Changes to an antibody Fv against a bacterial SnoaL-like domain-containing protein

The target is a bacterial SnoaL-like domain-containing protein: MPIPLPGPVAAYFAADHNDGDLVALCFTENAVVVDERQTHTGRDAIRAWQAEASAKVSYTVDPFAVSEEGGRTVVSGRVAGDFPGSPVDLRYAFVVDGDKIARLEITG

The starting Fv, with heavy (HC) and light (LC) chains each numbered sequentially: VH: EVQLVQSGAEVKKPGASVKVSCKASGYSLTSGQSHWVRQAPGQGLEWIGGINAVDGKAYYRRKFQGRVTMTADTSTSTVYMELSSLRSEDTAVYYCARASIIRPFIPLGFEYWGQGTLVTVSS VL: DVQVTQSPSSLSASVGDRVTITCRSSQSVDSSKGIALLSWYLHKPGKAPQLLIYDASNRASGVPDRFSGSGSGTDFTLTISSLQPEDFATYYCLQARLNSYTFGQGTKVEIK

Predicted complex (target, then binder):
Amino acid sequence: MPIPLPGPVAAYFAADHNDGDLVALCFTENAVVVDERQTHTGRDAIRAWQAEASAKVSYTVDPFAVSEEGGRTVVSGRVAGDFPGSPVDLRYAFVVDGDKIARLEITG
Amino acid sequence: EVQLVQSGAEVKKPGASVKVSCKASGYSLTSGQSHWVRQAPGQGLEWIGGINAVDGKAYYRRKFQGRVTMTADTSTSTVYMELSSLRSEDTAVYYCARASIIRPFIPLGFEYWGQGTLVTVSS
Amino acid sequence: DVQVTQSPSSLSASVGDRVTITCRSSQSVDSSKGIALLSWYLHKPGKAPQLLIYDASNRASGVPDRFSGSGSGTDFTLTISSLQPEDFATYYCLQARLNSYTFGQGTKVEIK
Repeated sequence: MPIPLPGPVAAYFAADHNDGDLVALCFTENAVVVDERQTHTGRDAIRAWQAEASAKVSYTVDPFAVSEEGGRTVVSGRVAGDFPGSPVDLRYAFVVDGDKIARLEITG
Repeated sequence: EVQLVQSGAEVKKPGASVKVSCKASGYSLTSGQSHWVRQAPGQGLEWIGGINAVDGKAYYRRKFQGRVTMTADTSTSTVYMELSSLRSEDTAVYYCARASIIRPFIPLGFEYWGQGTLVTVSS
Repeated sequence: DVQVTQSPSSLSASVGDRVTITCRSSQSVDSSKGIALLSWYLHKPGKAPQLLIYDASNRASGVPDRFSGSGSGTDFTLTISSLQPEDFATYYCLQARLNSYTFGQGTKVEIK
């Protein structure tokens, strides 16, 4: 059975990550994604960030653990794809605002 | 901050085995593959193999196949390399390394390295 | 098996010189989506190797601008635009195609 996730978080993992427009729609208009080395602010930046990834690799993300940490939903996701060193587990820390994601931080 | 700390130097006789450890901090072992590289005196760098801690699968350079075993213990954040049937030409400094991946999942190569472990094989 | 050959095996240079090192693989090291699975390392005696370049042309964090990489497929070049005293070392390329890793034999850069 899939792990229980808050609706907006579940929608993020269910979206086709090869489609940056669909991924960007999971976020609030002024959302922030922090991806270890870079910060992406707003839907246009998030769409571009995701589109760049899908142009360079094909991958899936399988959420397999969830916890709550200081008002954040923290998900462990298994990323598998056509990159050397696949699979890897990454930490996704979400701040939800209504039915959308306001902030996402991804770390190793 | 990321650190890789290896076990201390070893002196072994031909035919013996050696097990070198590499303790990682500052990252999860499952967020990138761990690798072992050696350098014998007067020689270049030589990749021995690597291990993916997500599924426990190891990949070895052909010349070491059958003599090397790599394992990962995620509970202690430690990877191990065991090399058996040691020969004098196995005398080398052995390094552990972490292969980092940045999004959009571009491999960085071996970004972080342990300090090295000298293994001396002599009769 | 992918073979990897560096040229030259050694060179002598002075501070301020432009240095060029080549790396050739027996097969293309490009991924299907154009990532060049080739990296460059600096290695000094008594120290761990240091990553300089990944994806053929991208500098690793903290690596000075004088280091640059180029190439794709089978032919790759590392260039040091103005050699500094700390750059006298042995340089290695590494290919990573299909989770099989091969270092070049190394290029020793010595003071003239």

The structures and every shift in binding are computed predictions, unconfirmed by experiment.

Round 1 puts lysine in place of HC Thr30, tryptophan in place of HC Val54 and valine in place of HC Pro104. On the target, whose residues carry no chain label here, the threonine pairs backbones with Asp89, the valine meets Arg78, Pro87 and Val88, and the proline meets Glu52 and Ala53. The design ranks far lower than the start. The pose shifts and the Asp89 pairing goes, possibly because the bulkier side chains do not fit.

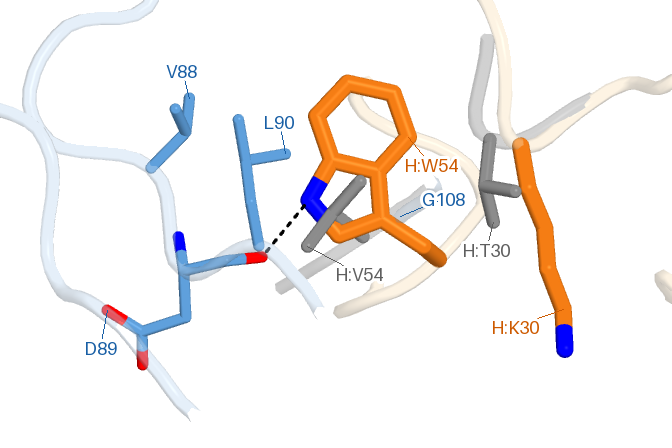
Tryptophan at HC 54 and lysine at HC 30 near Val88 and Asp89, with old side chains gray, new ones orange and target residues blue. Only one of the repeated predictions is pictured each time, with dashes for its possible hydrogen bonds; only those that persist from model to model count as bonds in the text.

Round 2 tries arginine in place of HC Ser31, beside Gly108, and threonine in place of HC Phe105, which reaches from CDR-H3 to Val57, Tyr59, Val79 and Leu90. A far weaker binder is expected. Arginine keeps the Gly108 contact, but threonine only grazes Lys56, so lost hydrophobic packing is the likely cost.

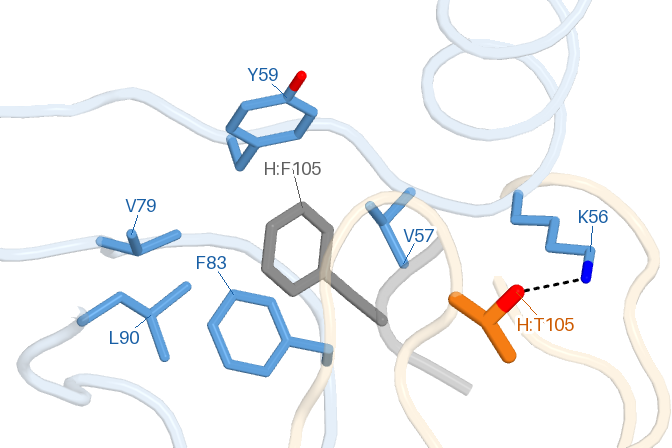
Threonine at HC 105, with Val57, Tyr59, Val79 and Leu90.

Round 3 has alanine in place of HC Val54, on Pro87 and Val88, and leucine in place of HC Arg103, on Asp35, Glu36 and Ile106. It ranks far lower. Alanine hardly reaches the target and leucine retains only Asp35. The pose moves and HC Glu111 loses its salt bridge to Arg37, probably compounding the damage.

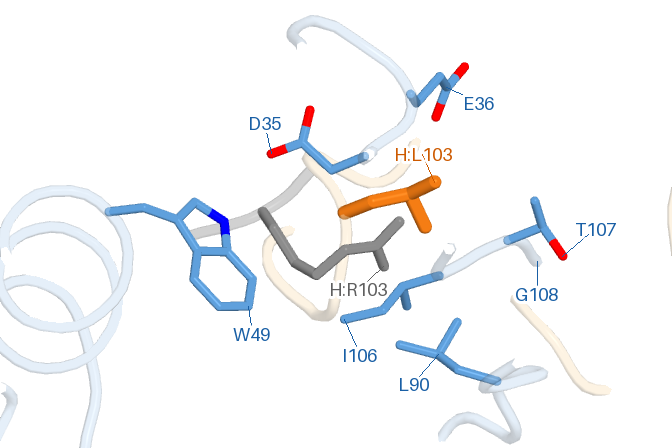
Leucine at HC 103, with Asp35, Glu36 and Ile106.

Round 4 brings arginine in place of HC Pro104, against Glu52 and Ala53, and asparagine in place of LC Lys33, which hydrogen-bonds to Ser54, Val57 and Ser58. The pair ranks lower. Arginine gains a salt bridge to Asp16, but the shorter asparagine gives up those hydrogen bonds, which may outweigh it.

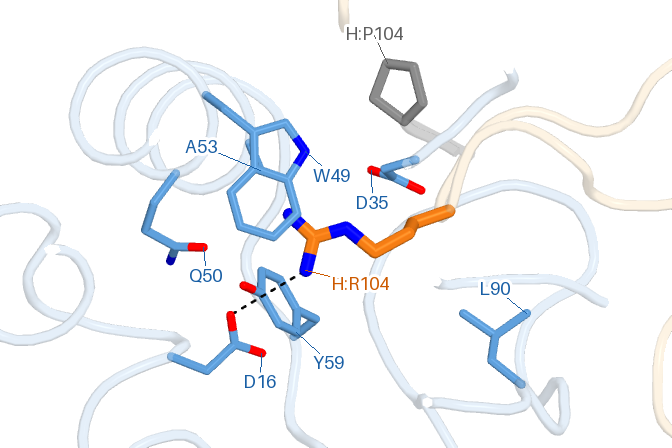
Arginine at HC 104, with Asp16, Asp35 and Trp49.

Round 5 puts tryptophan in place of HC Ser28, which brushes Gly108, and glycine in place of HC Pro107, which rests on Pro84. This ranks higher and becomes the incumbent. Tryptophan lies across Asp89, Leu90 and Arg91 and pairs backbones with Gly108, while HC Leu108 takes over Pro84. Either the added surface or a freer CDR-H3 could be responsible.

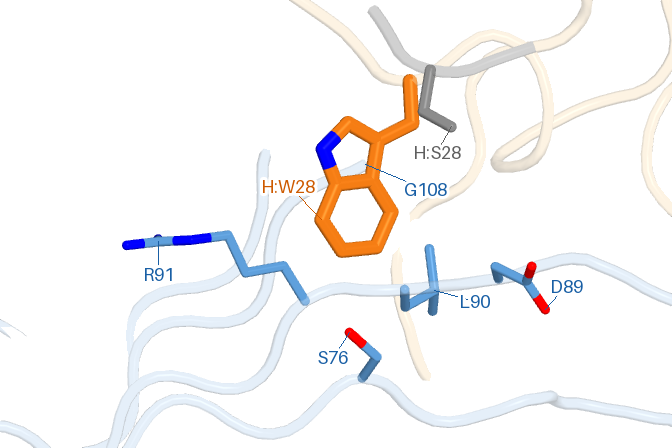
Tryptophan at HC 28, with Asp89, Leu90, Arg91 and Gly108.

Round 6 tries serine in place of that HC Trp28 and histidine in place of HC Phe105, now against Ala53. It ranks about level, and the incumbent stays. Both new residues make only glancing contact, so the contacts do not explain the tie, which cautions against crediting the tryptophan alone for round 5.

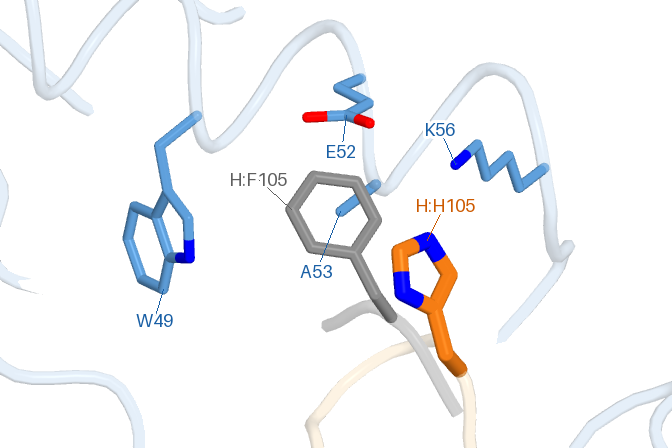
Histidine at HC 105, with Glu52, Ala53 and Lys56.

Round 7 has proline in place of HC Ile101, which touches Val88, and asparagine in place of LC Ser31, at the edge of Lys56. The result is expected to be a stronger binder, and both changes carry forward. Neither residue makes much contact, but HC Arg103 gains a salt bridge to Asp35; perhaps proline sets the loop's shape.

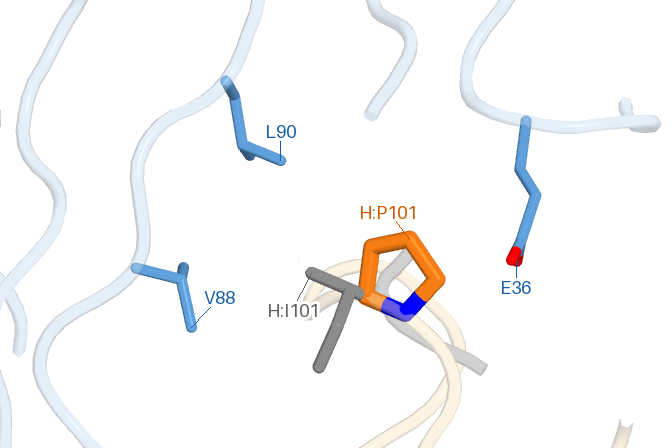
Proline at HC 101, with Glu36, Val88 and Leu90.

Round 8 puts leucine in place of both HC Arg103, salt-bridged to Asp35, and HC Pro104, which grazes it, plus lysine in place of LC Leu98, off the interface. The ranking hardly moves, and nothing is kept. Both leucines settle on Trp49, the first also on Tyr59 and Ile106, so hydrophobic burial may offset the lost charge pair.

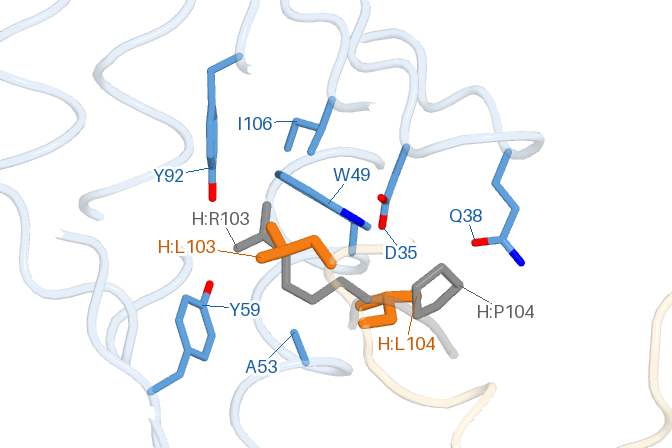
Leucines at HC 103 and 104, with Asp35, Trp49 and Tyr59.

Round 9 tests arginine in place of HC Leu108, which lies on Pro84, and methionine in place of LC Ala96, which scarcely reaches it. The variant ranks lower. Methionine does meet Pro84, but the arginine sits close to Arg37, suggesting charge repulsion.

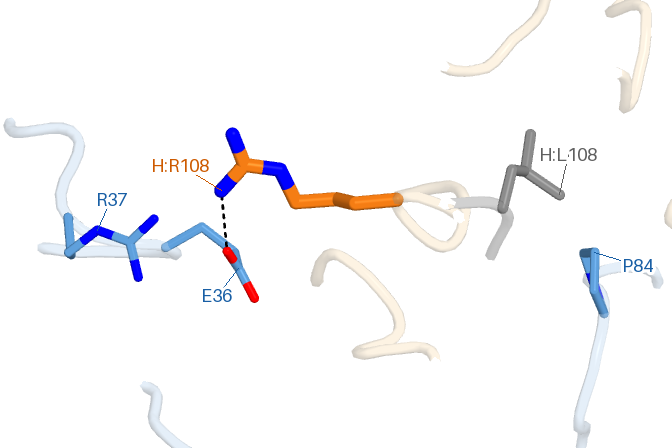
Arginine at HC 108, with Arg37 and Pro84.

Round 10 alters CDR-L1, with proline in place of LC Ser32, near Asp82, and threonine in place of LC Lys33, which runs along Lys56, Val57 and Ser58. The prediction is a weaker binder. Proline stays peripheral and threonine holds only Lys56; as in round 4, a shorter side chain seems unable to span this stretch.

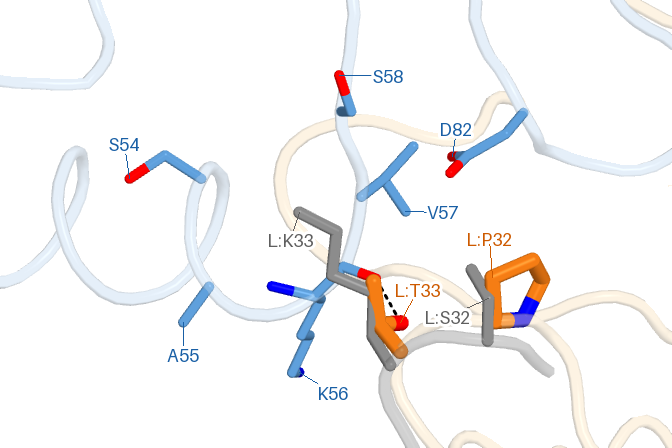
Proline at LC 32 and threonine at LC 33, with Lys56, Ser58 and Asp82.

Round 11 has serine in place of HC Tyr27, lightly touching Gly108, and tyrosine in place of HC Pro101, lightly touching Glu36 and Leu90. It ranks below the incumbent. Serine loses contact, and although the new tyrosine finds Phe83 and Val88, HC Trp28 and HC Thr30 come off Asp89. HC Ser31 takes over there, so CDR-H1 appears to slip.

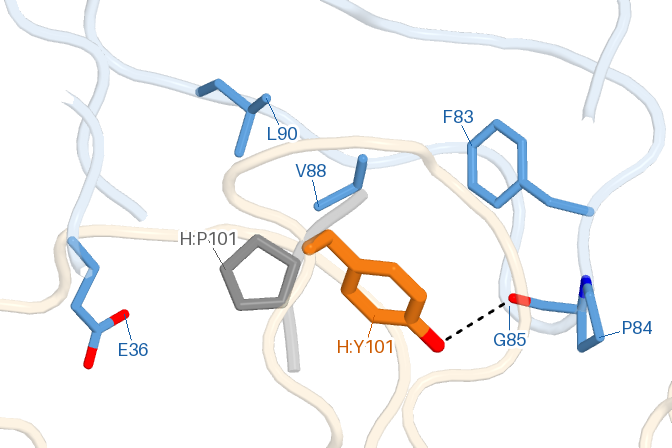
Tyrosine at HC 101, with Phe83 and Val88.

Round 12 puts asparagine in place of HC Pro104, which grazes Asp35, leucine in place of HC Ile106, on Lys56, and isoleucine in place of HC Leu108, on Pro84. This design ranks higher and is the new incumbent. Asparagine hydrogen-bonds to Trp49 and Glu52 and, through its backbone, to Asp35. Leucine nestles against Val79, Phe83 and Val88, isoleucine makes no lasting contact, and HC Arg103 moves its salt bridge to Asp16. Polar and hydrophobic gains plausibly both contribute.

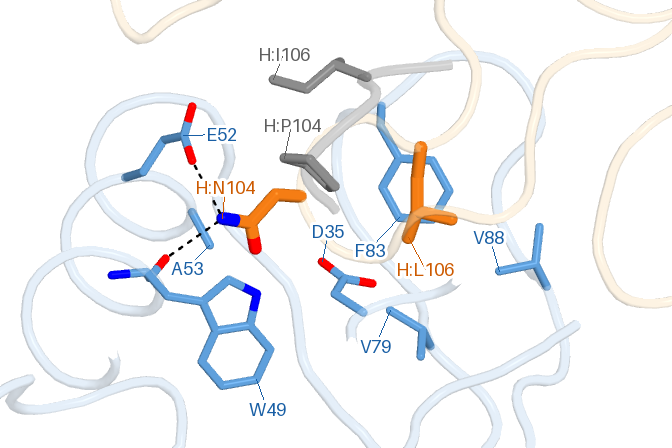
Asparagine at HC 104 and leucine at HC 106, with Trp49, Glu52, Val79 and Phe83.

Round 13 tries leucine in place of HC Phe105, now on Gln38, Glu52 and Lys56, asparagine in place of HC Leu106, in its hydrophobic patch, and lysine in place of the noncontacting HC Ile108. It is expected to bind more weakly. The new leucine meets Phe83, lysine stays free, and asparagine only skims the patch, probably too polar for it.

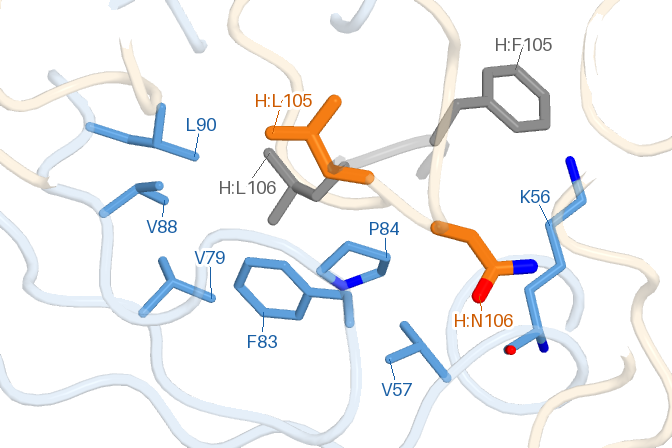
Leucine at HC 105 and asparagine at HC 106, with Val79, Phe83 and Val88.

Round 14 brings arginine in place of HC Gln33, on Gly85, and serine in place of HC Ile102, on Glu36 and Gln38. The combination ranks lower. Arginine hydrogen-bonds to the Pro84 backbone and serine to Asp35, but HC Leu106 leaves Val79 and Val88, apparently a poor trade.

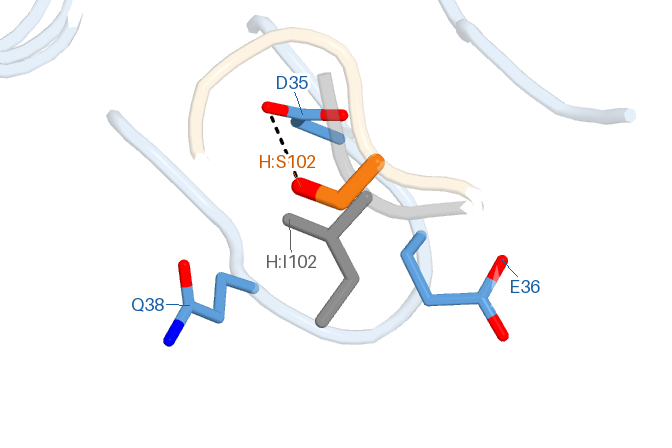
Serine at HC 102, with Asp35, Glu36 and Gln38.

Round 15 has leucine in place of both HC Arg103, bonded to Asp16, Gln50 and Tyr59, and HC Asn104, bonded to Trp49 and Glu52, plus phenylalanine in place of LC Leu37, on Pro84. A weaker binder is expected. Phenylalanine keeps Pro84, and the leucines keep Trp49 packing and backbone bonds to Asp35. The same leucines were tolerated in round 8, but now displace a richer polar network, which may explain the difference.

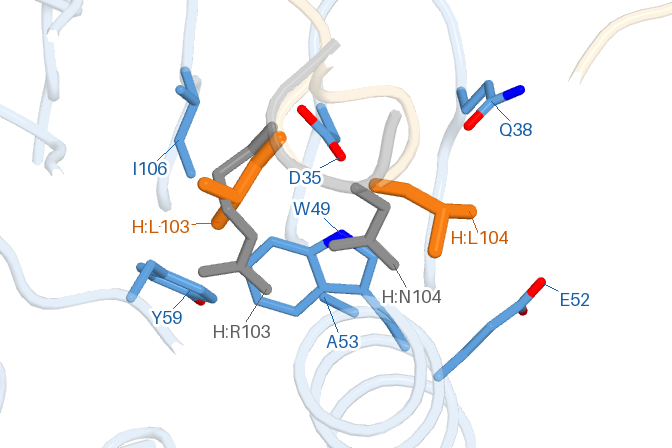
Leucines at HC 103 and 104, with Trp49, Glu52 and Tyr59.

Round 16 combines arginine in place of HC Gln33, on Gly85, with phenylalanine in place of LC Leu37, on Pro84. This ranks lower. Both contacts persist and phenylalanine adds Phe83, but LC Asp55 loses a salt bridge to Lys56 and CDR-H3 loses packing on Gln38 and Tyr59. The extra bulk may unsettle neighbouring loops.

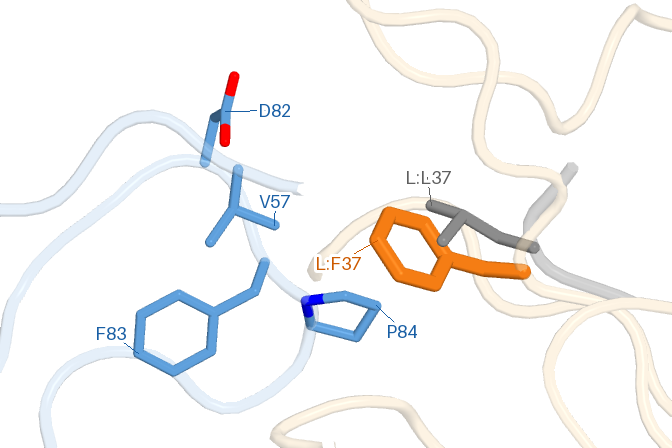
Phenylalanine at LC 37, with Phe83 and Pro84.

Round 17 puts valine in place of both HC Gly32, near Val88, and HC Asn52, which hydrogen-bonds to the Gly85, Ser86 and Pro87 backbone, plus glutamine in place of HC Phe105, on Gln38, Glu52 and Lys56. The design ranks far lower. HC Val32 adds little and glutamine only brushes Glu36. HC Val52 still touches the target loop but cannot make those hydrogen bonds, a likely part of the cost.

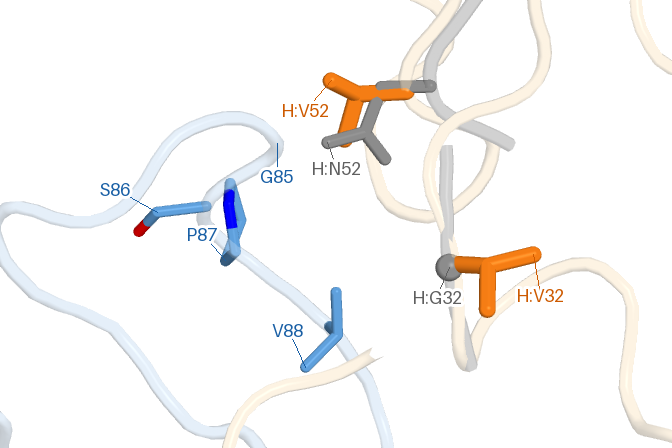
Valines at HC 32 and 52, with Gly85, Ser86, Pro87 and Val88.

The best design is that of round 12, carrying the changes of rounds 5 and 7 as well, and it is expected to be a far stronger binder than the start: VH: EVQLVQSGAEVKKPGASVKVSCKASGYWLTSGQSHWVRQAPGQGLEWIGGINAVDGKAYYRRKFQGRVTMTADTSTSTVYMELSSLRSEDTAVYYCARASPIRNFLGIGFEYWGQGTLVTVSS VL: DVQVTQSPSSLSASVGDRVTITCRSSQSVDNSKGIALLSWYLHKPGKAPQLLIYDASNRASGVPDRFSGSGSGTDFTLTISSLQPEDFATYYCLQARLNSYTFGQGTKVEIK

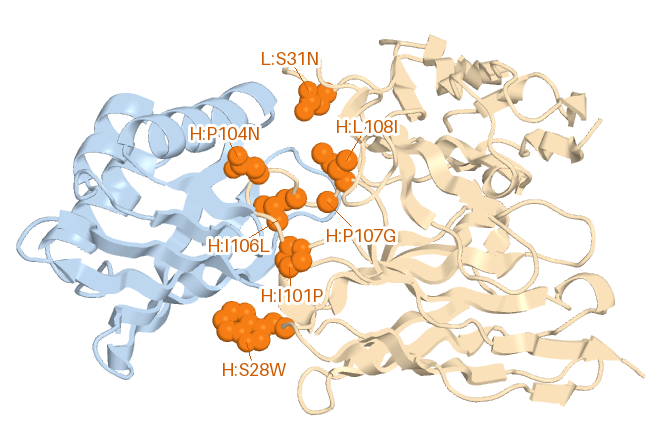
The final complex, with the target pale blue, the binder pale orange and changed side chains as orange spheres.

The predictions favor a CDR-H3 that serves both polar and hydrophobic parts of this target: HC Arg103 reaching Asp16, HC Asn104 bonding to Trp49 and Glu52, an aromatic ring at HC 105, HC Leu106 against Val79, Phe83 and Val88, and acidic HC Glu111 opposite Arg37. HC Pro101 and HC Gly107 may help shape that loop. Around it, they favor HC Thr30 pairing with Asp89, HC Asn52 bonding to the Gly85 loop, compact HC Val54, and long LC Lys33 along Lys56. HC Trp28 fits but may be dispensable.

They disfavor positive charge near Arg37, small polar residues on hydrophobic patches, a shortened LC 33, and added bulk beside Pro84 and Gly85. Since changes always came in groups, each single-position preference remains an inference.